The surface this binder covers is mostly helical, with hydrophobic side chains bordered by polar and charged ones. It belongs to a winged helix-turn-helix transcriptional regulator from Anaerolineae, of which the sequence here may be one domain.

Target: MTISCVEFCRALADDTRQRILQLLMDVDELSVSQIVAAFDVSQPTISHHLALLRQLDLVTSRKDGKQVYYALNRERVVACCGRLIARFDPSASRLPPEGDLLGEDTQRSHRQRRRAPDVRRNRPARERG

Starting design, a minibinder of 63 residues: QEEEEEEEEKERELRKLAIRIEGASTLYRMLSKSPSPLALEMARQIARVRRRLVERYIRLANQ

Structure prediction before any mutation:
């Protein structure tokens, strides 16, 4: 799913949305309450902006009980930035892999969720039954 | 009628360029505050994009 460069830039043209995205860049995720606490505006106003960003897939959300948590969709933001750069500065089209520019998690290792081999295999000797 | 359509298309294109320039400015500010070296490199690339967009805006506006 692809948004246009103009739609991406328009999403970034609002002061409140800019500050929300900047806040989310520095962390893995925040609840709506935590985001609201960083601003002097009402929670319905913040929720409105988050919904707009979510609709463009620039943020993701998850529920955990009664709390809703938001995170920057880093791959989406990187992809949109890269398309903007490639369209208007072709000499810079060789960007780093998409998942790495806004986060330090390696996407290759993270997707498999494999444990380190050094779990010491201490489990089987205990089971007598 | 064709002259009006050409001027309307020019105005549309100028508005799209202005939106892109503003978006690039926002991205530059966001990326420049990140401690990640990769984000800082992207910020430099975005700054070049912004300059090219501004140059294109000025050229089109002066036609």
């Amino acid at each position: 799913m692809t948004i246009s460069c103009v739609e991406f830039c328009r999403a970034l043209a609002d002061d409140t949305r800019q500050r929300i995205l900047q806040l989310l860049m520095d962390v893995d995720e925040l609840s709506v309450s935590q985001i609201v606490a960083a601003f002097d505006v009402s929670q319905p106003t913040i929720s409105h902006h988050l919904a707009l960003l979510r609709q463009l897939d620039l943020v993701t959300s998850r529920k955990d009980g009664k709390q809703v948590y938001y995170a920057l969709n880093r791959e989406r933001v990187v992809a949109c930035c890269g398309r903007l750069i490639a369209r208007f500065d072709p000499s810079a089209s060789r960007l780093p892999p998409e998942g790495d520019l806004l986060g330090e998690d390696t996407q290759r290792s993270h997707r498999q969720r494999r444990r380190a081999p050094d779990v010491r295999r201490n489990r089987p000797a205990r089971e007598r039954g | 009628q064709e002259e009006e359509e050409e001027e309307e298309e020019k105005e549309r294109e100028l508005r799209k360029l202005a939106i892109r320039i503003e978006g690039a400015s926002t991205l530059y500010r966001m990326l420049s505050k990140s401690p990640s070296p990769l984000a800082l490199e992207m910020a430099r690339q975005i700054a070049r994009v912004r300059r090219r967009l501004v140059e294109r805006y000025i050229r089109l506006a002066n036609q």

The binder's first helix lies against the target from Cys5 to Met25, and its second mainly around target Cys81 to Asp89. All structures here are predicted, and every outcome is computed from them rather than measured. Each trial mutates the working design, the best so far, and is compared with it.

Q: What does V49I do in the binder's second helix?

A: It is predicted to be damaging. Val49 rests against target Ile85 and Phe88, whereas the isoleucine variant cannot be placed with confidence. There may be little room for an extra carbon.

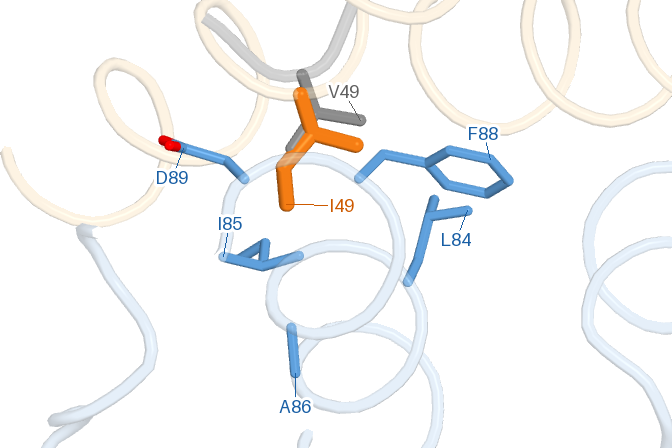
V49I overlaid on the earlier pose near target Ile85 and Phe88, with the old side chain gray, the new one orange and target residues blue. Dashes in these pictures mark polar contacts in a single prediction; the discussion ignores those that don't recur across predictions.

Q: How do K16R and I19N fare together in the first helix?

A: The pair ranks lower. Binder Lys16 has no stable contact, while Ile19 lies against target Cys9 and Arg10. The variant has no reliable pose. Losing hydrophobic contact at 19 is a plausible cause, but the mutations are not tested separately.

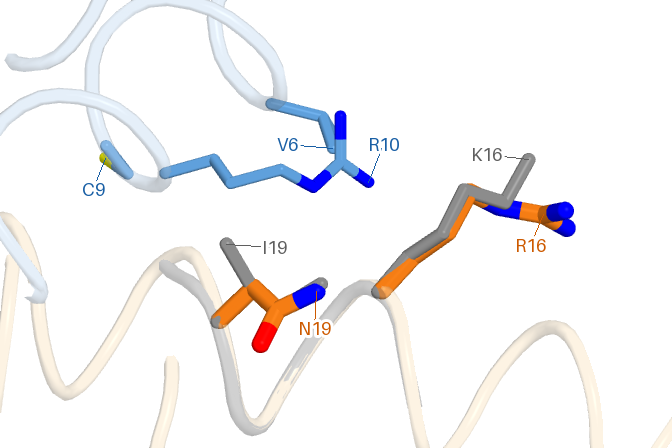
K16R and I19N overlaid on the earlier pose, with target Val6, Cys9 and Arg10.

Q: What about P35R, in the loop between the binder's helices?

A: This is predicted to be advantageous and enters the working design. Neither proline nor arginine makes lasting contact with the target, so contacts do not explain the gain.

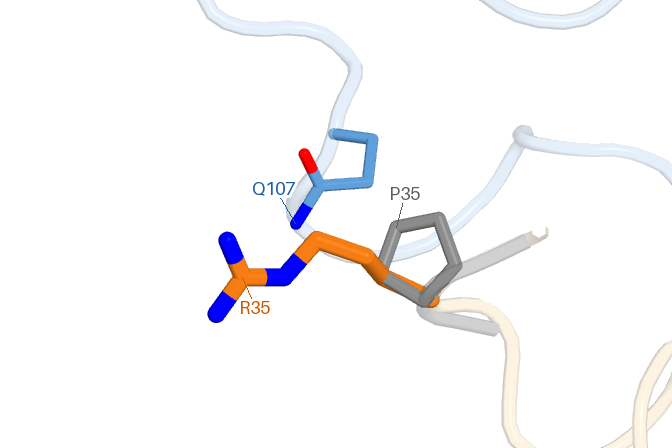
P35R, with target Gln107.

Q: And S34Q, next door in the loop?

A: The variant ranks far lower. Ser34 only grazes target Met25, and with glutamine the pose becomes uncertain. So light a contact says little about why.

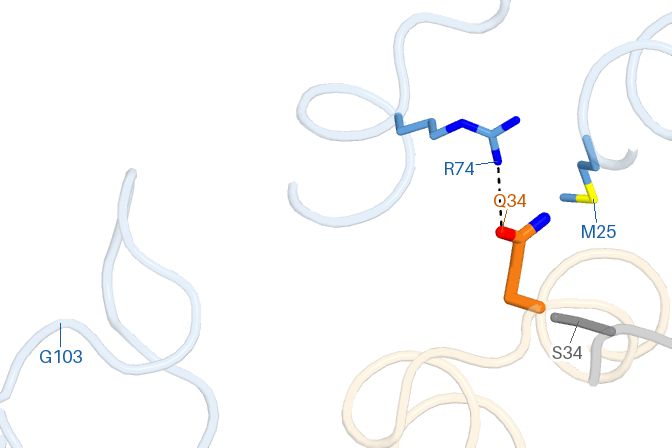
S34Q, with target Met25, Arg74 and Gly103.

Q: What follows from M30F and Q45R, one in each helix?

A: The design is predicted to bind worse. Binder Met30 meets target Leu21 and Met25, and binder Gln45 meets target Ile85. With a rigid ring and a new charge in their places, no dependable pose emerges. Either mutation could be responsible.

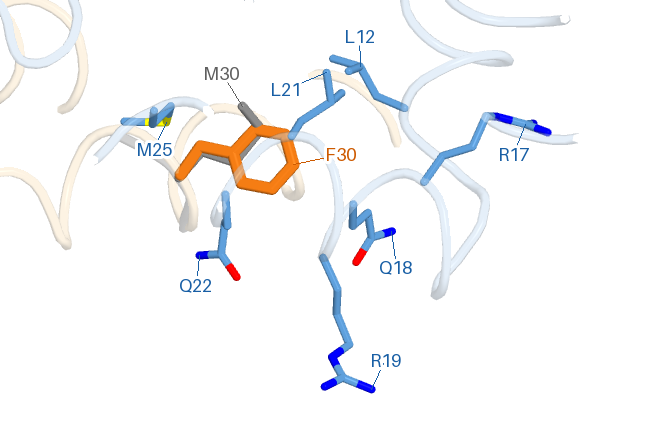
M30F overlaid on the earlier pose, with target Leu21, Gln22 and Met25.

Q: How does the first helix take R20N with K33R?

A: The pair is predicted to be beneficial, and both are kept. Binder Arg20 touches target Cys9 and Phe88 but sits near the like charge of Arg87; asparagine retains only Cys9. Binder Lys33 just brushes target Gln22, while Arg33 forms a salt bridge with target Asp26. Less repulsion, the new bridge or both may account for the gain.

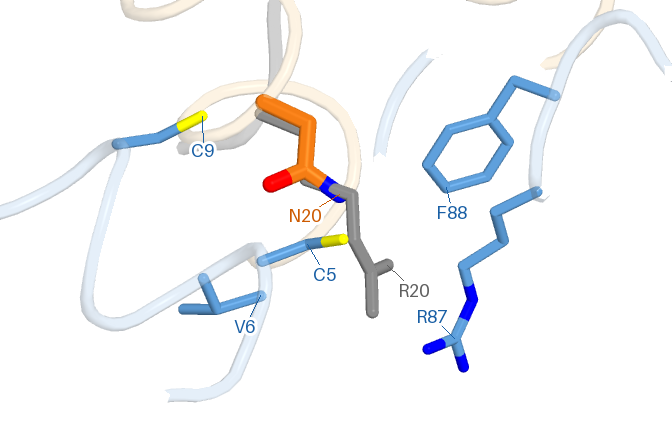
R20N, with target Cys9, Arg87 and Phe88.

Q: What happens with Q45M in the second helix?

A: It is predicted to be strongly deleterious. Gln45 touches target Ile85 and hydrogen-bonds to the backbone of target Ser93. Methionine keeps Ile85 and adds Leu95 but lacks that bond, and binder Arg33 loses its salt bridge. The added hydrophobic contact apparently cannot repay the polar losses.

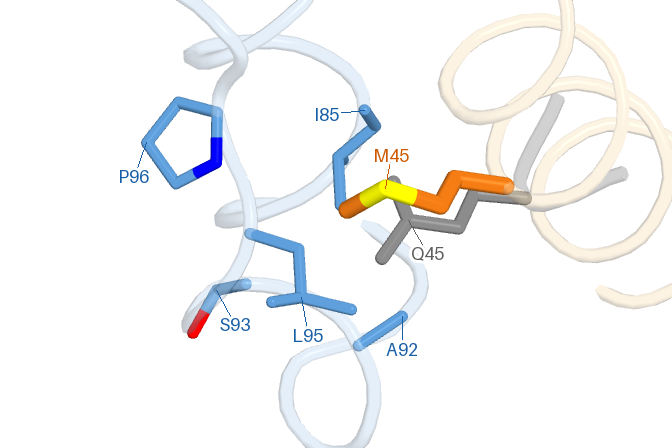
Q45M, with target Ile85, Ser93 and Leu95.

Q: Where does E41L, one turn earlier, rank?

A: Lower than the working design. Glu41 skims target Leu95, and leucine skims target Pro96 instead. A hydrophobic side chain with so little to bury may be a poor trade for a charged one.

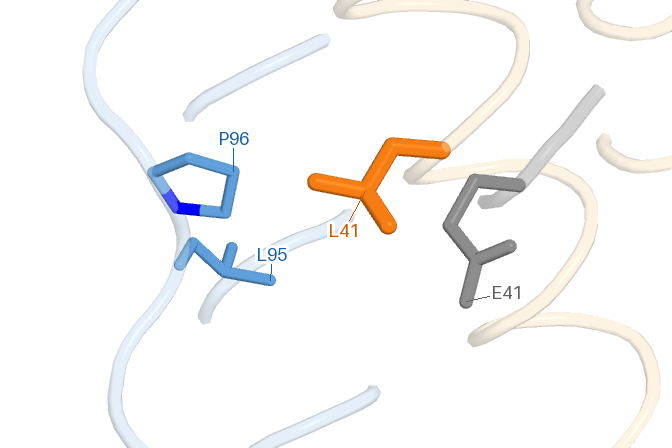
E41L, with target Leu95 and Pro96.

Q: What does N20M do, back in the first helix?

A: It is predicted to bind better and is carried forward. Asn20 touches only target Cys9, whereas methionine reaches Cys5, Val6, Cys9 and Phe88. A long, flexible, uncharged side chain seems to suit this hydrophobic patch. The gain comes despite binder Met30 and Met42 losing target Leu21 and Val78, respectively, and binder Arg52 losing its salt bridge to target Asp89.

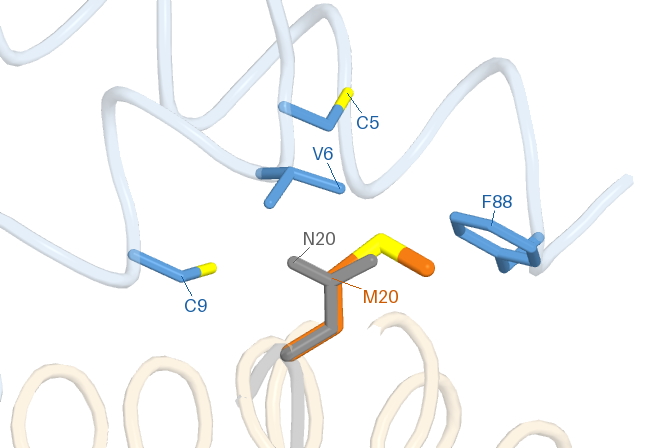
N20M, with the old binder overlaid on the new pose beside target Cys5, Val6, Cys9 and Phe88.

Q: What of P37L, at the start of the second helix?

A: It is predicted to be neutral, so the working design stands. Neither side chain engages the target consistently, although binder Met30 regains target Leu21.

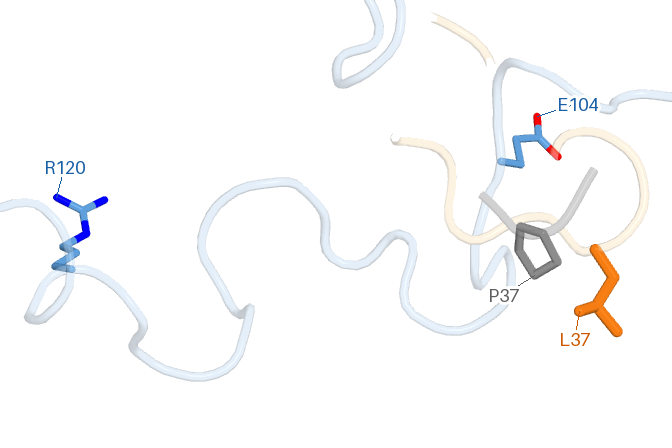
P37L, with target Glu104 and Arg120.

Q: How does R52T fare, further along that helix?

A: It ranks higher and is adopted. Arg52 by now hardly reaches target Phe88 and Pro90. Threonine sits against Phe88 and hydrogen-bonds to its backbone, so a short polar side chain appears to fit more closely. Elsewhere, binder Met30 recovers target Leu21, while binder Arg33 loses a hydrogen bond to target Gln22 and binder Ala39 leaves target Leu101.

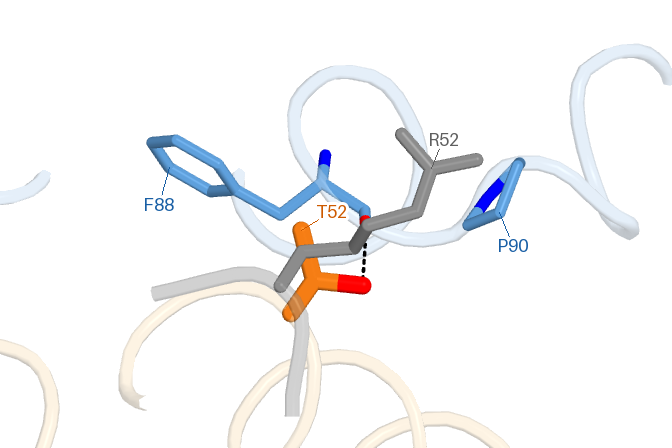
R52T, with target Phe88 and Pro90.

Q: What is the effect of G23L in the first helix?

A: The variant is predicted to bind much worse. Gly23 lightly touches target Cys9 and Leu12, and leucine leaves no trustworthy pose. Glycine probably lets the helix approach more closely than a bulky side chain allows.

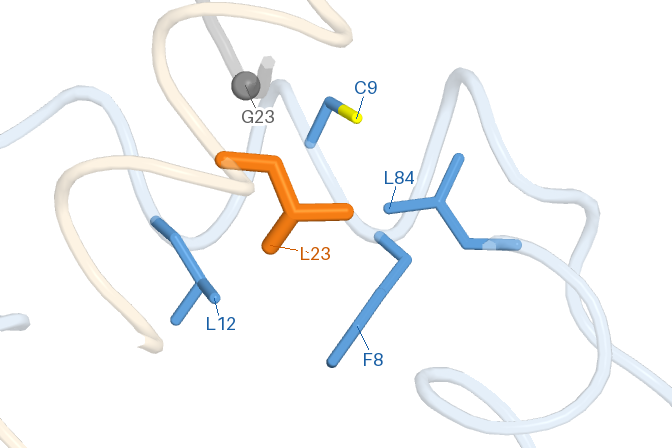
G23L, with target Phe8, Cys9, Leu12 and Leu84.

Q: And R29H, later in the same helix?

A: This is predicted to be tolerated, but without a gain it is not kept. Arg29 hydrogen-bonds to target Gln18, and histidine makes no regular contact. That bond seems dispensable.

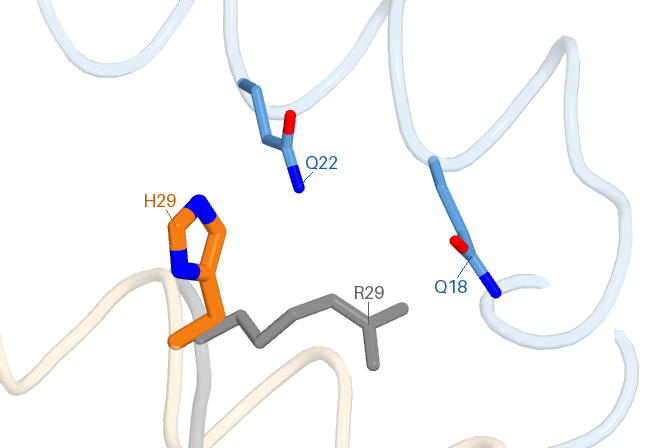
R29H, with target Gln18 and Gln22.

Q: How does I19V compare?

A: It ranks about level, and isoleucine stays. Ile19 touches target Val6, Cys9 and Arg10, and valine keeps the last two. A smaller hydrophobic side chain appears sufficient.

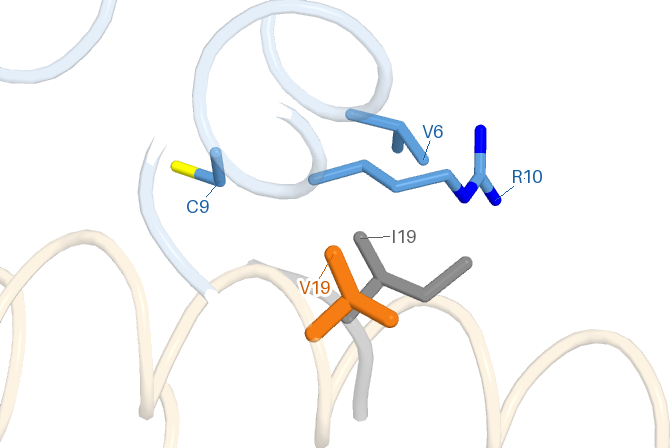
I19V, with target Val6, Cys9 and Arg10.

Q: What comes of M30L?

A: The mutation is predicted to be neutral and is set aside. Met30 touches target Leu21, while leucine also reaches Gln22 and Met25. Touching more residues need not improve a design.

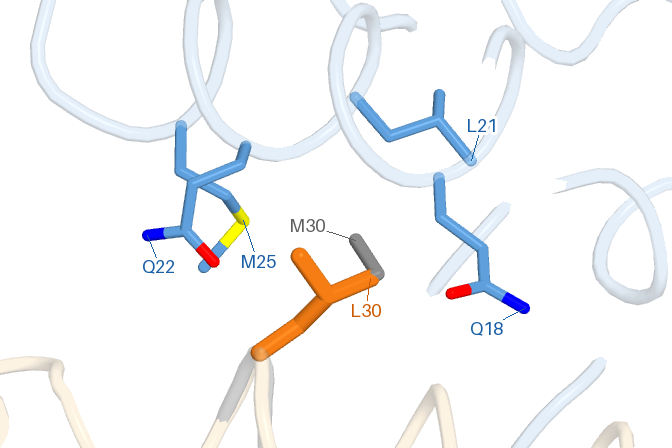
M30L, with target Leu21, Gln22 and Met25.

Q: What about R48L in the second helix?

A: It is predicted to be deleterious. Arg48 lies against target Asp89 and forms a salt bridge with it. Leucine still touches the aspartate but cannot pair with its charge, which likely explains the drop.

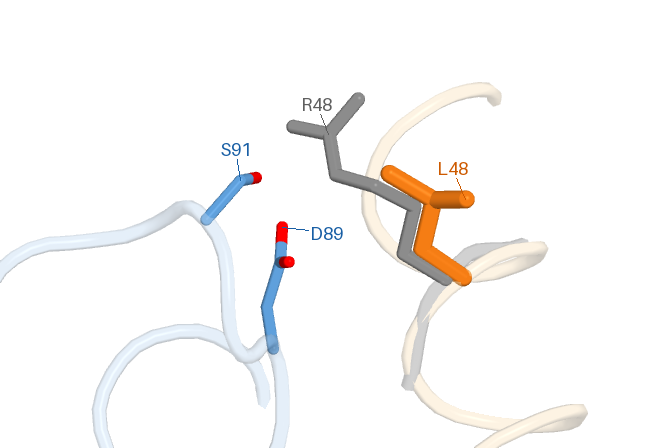
R48L, with target Asp89 and Ser91.

Q: What happens when S34Q in the loop is paired with I46F in the second helix?

A: Together they are predicted to be advantageous, and both join the working design. Binder Ser34 has no lasting contact at this stage, but Gln34 lies against target Met25 and hydrogen-bonds to Asp26. Binder Ile46 touches target Leu84 and Ile85, and the larger phenylalanine adds Cys81. The pose shifts: binder Met30 gains target Gln22 and binder Met42 gains target Ile85, while binder Thr26 loses target Leu12. S34Q alone ranked far lower in an earlier design, so its effect may depend on context, but neither mutation can be credited separately here.

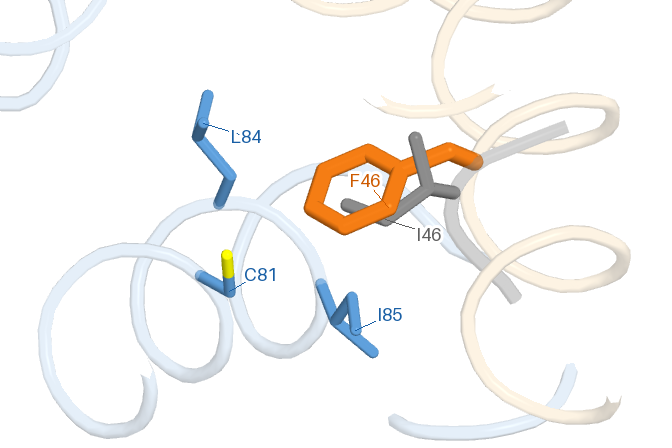
I46F, with target Cys81, Leu84 and Ile85.

Q: How do M20K and L53F fare, one in each helix?

A: They rank far lower, and the pose is no longer reliable. Binder Met20 covers target Cys5, Val6, Cys9 and Phe88, and binder Leu53 also meets Phe88. Lysine would return a positive charge to that hydrophobic patch near target Arg87, and phenylalanine could crowd Phe88. The trial cannot separate these possibilities.

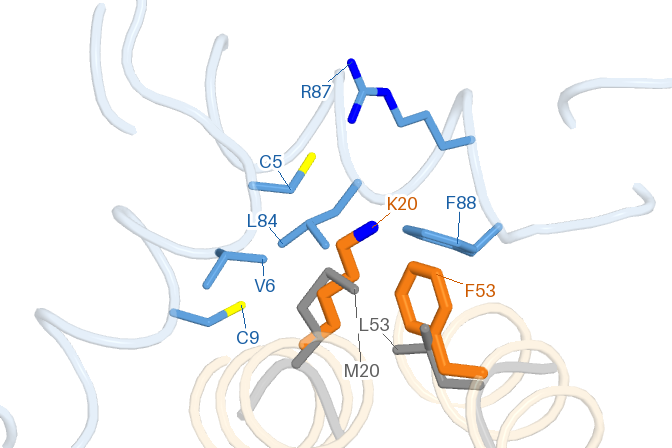
M20K and L53F overlaid on the earlier pose, with target Cys9, Arg87 and Phe88.

Q: What does R56L do, late in the second helix?

A: It is predicted to be tolerated, with no clear gain, so arginine remains. Both side chains rest on target Phe88, suggesting that this contact needs no charge. Binder Arg48 also picks up a hydrogen bond to target Ser91.

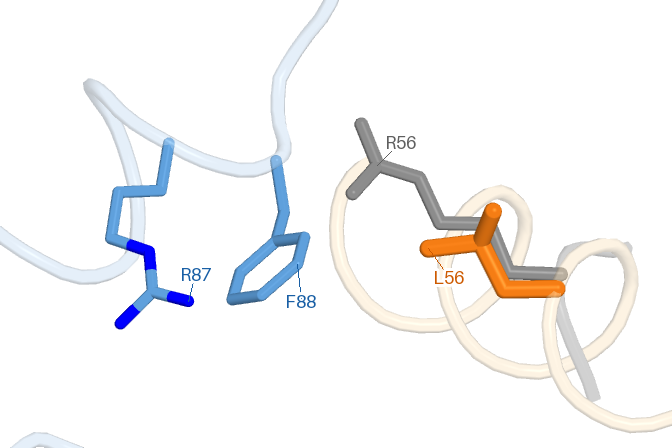
R56L, with target Arg87 and Phe88.

The best design overall carries R20M, K33R, S34Q, P35R, I46F and R52T. It ranks far higher than the start, and its interface is predicted with confidence.

Final design: QEEEEEEEEKERELRKLAIMIEGASTLYRMLSRQRSPLALEMARQFARVRRTLVERYIRLANQ

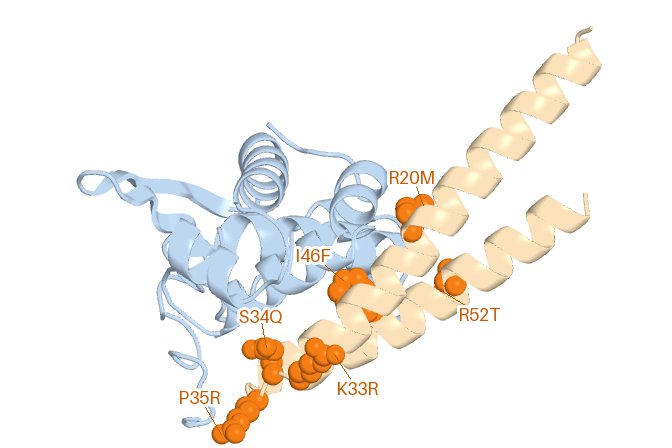
The final complex, with the target pale blue, the binder pale orange and side chains that differ from the start as orange spheres.

What, then, does this target want? The predictions favor hydrophobic cover for the patch around its Cys9 and Phe88: methionine at binder position 20, isoleucine or valine at 19, and glycine left at 23. In the best design, binder Leu27, Met42, Phe46, Val49 and Leu53 extend that cover over target Phe8, Leu12, Cys81, Leu84, Ile85 and Phe88. Methionine or leucine serves at binder position 30, beside target Leu21 and Met25.

Around this core, the predictions favor well-placed polar groups on the binder: Arg48 paired with target Asp89, Thr52 bonded to the backbone of target Phe88, and glutamine retained at 45. Binder Gln34 reaches target Asp26, though it is favored only in the trial with Phe46. Arginine at binder position 35 helps without an evident contact, while 29, 37 and 56 accept the substitutions tried.

The predictions argue against added bulk at binder positions 23 and 49, and against replacing the polar residues at 41, 45 and 48 with hydrophobic ones. Less certainly, since the evidence comes from paired mutations, they also disfavor a positive charge at 20.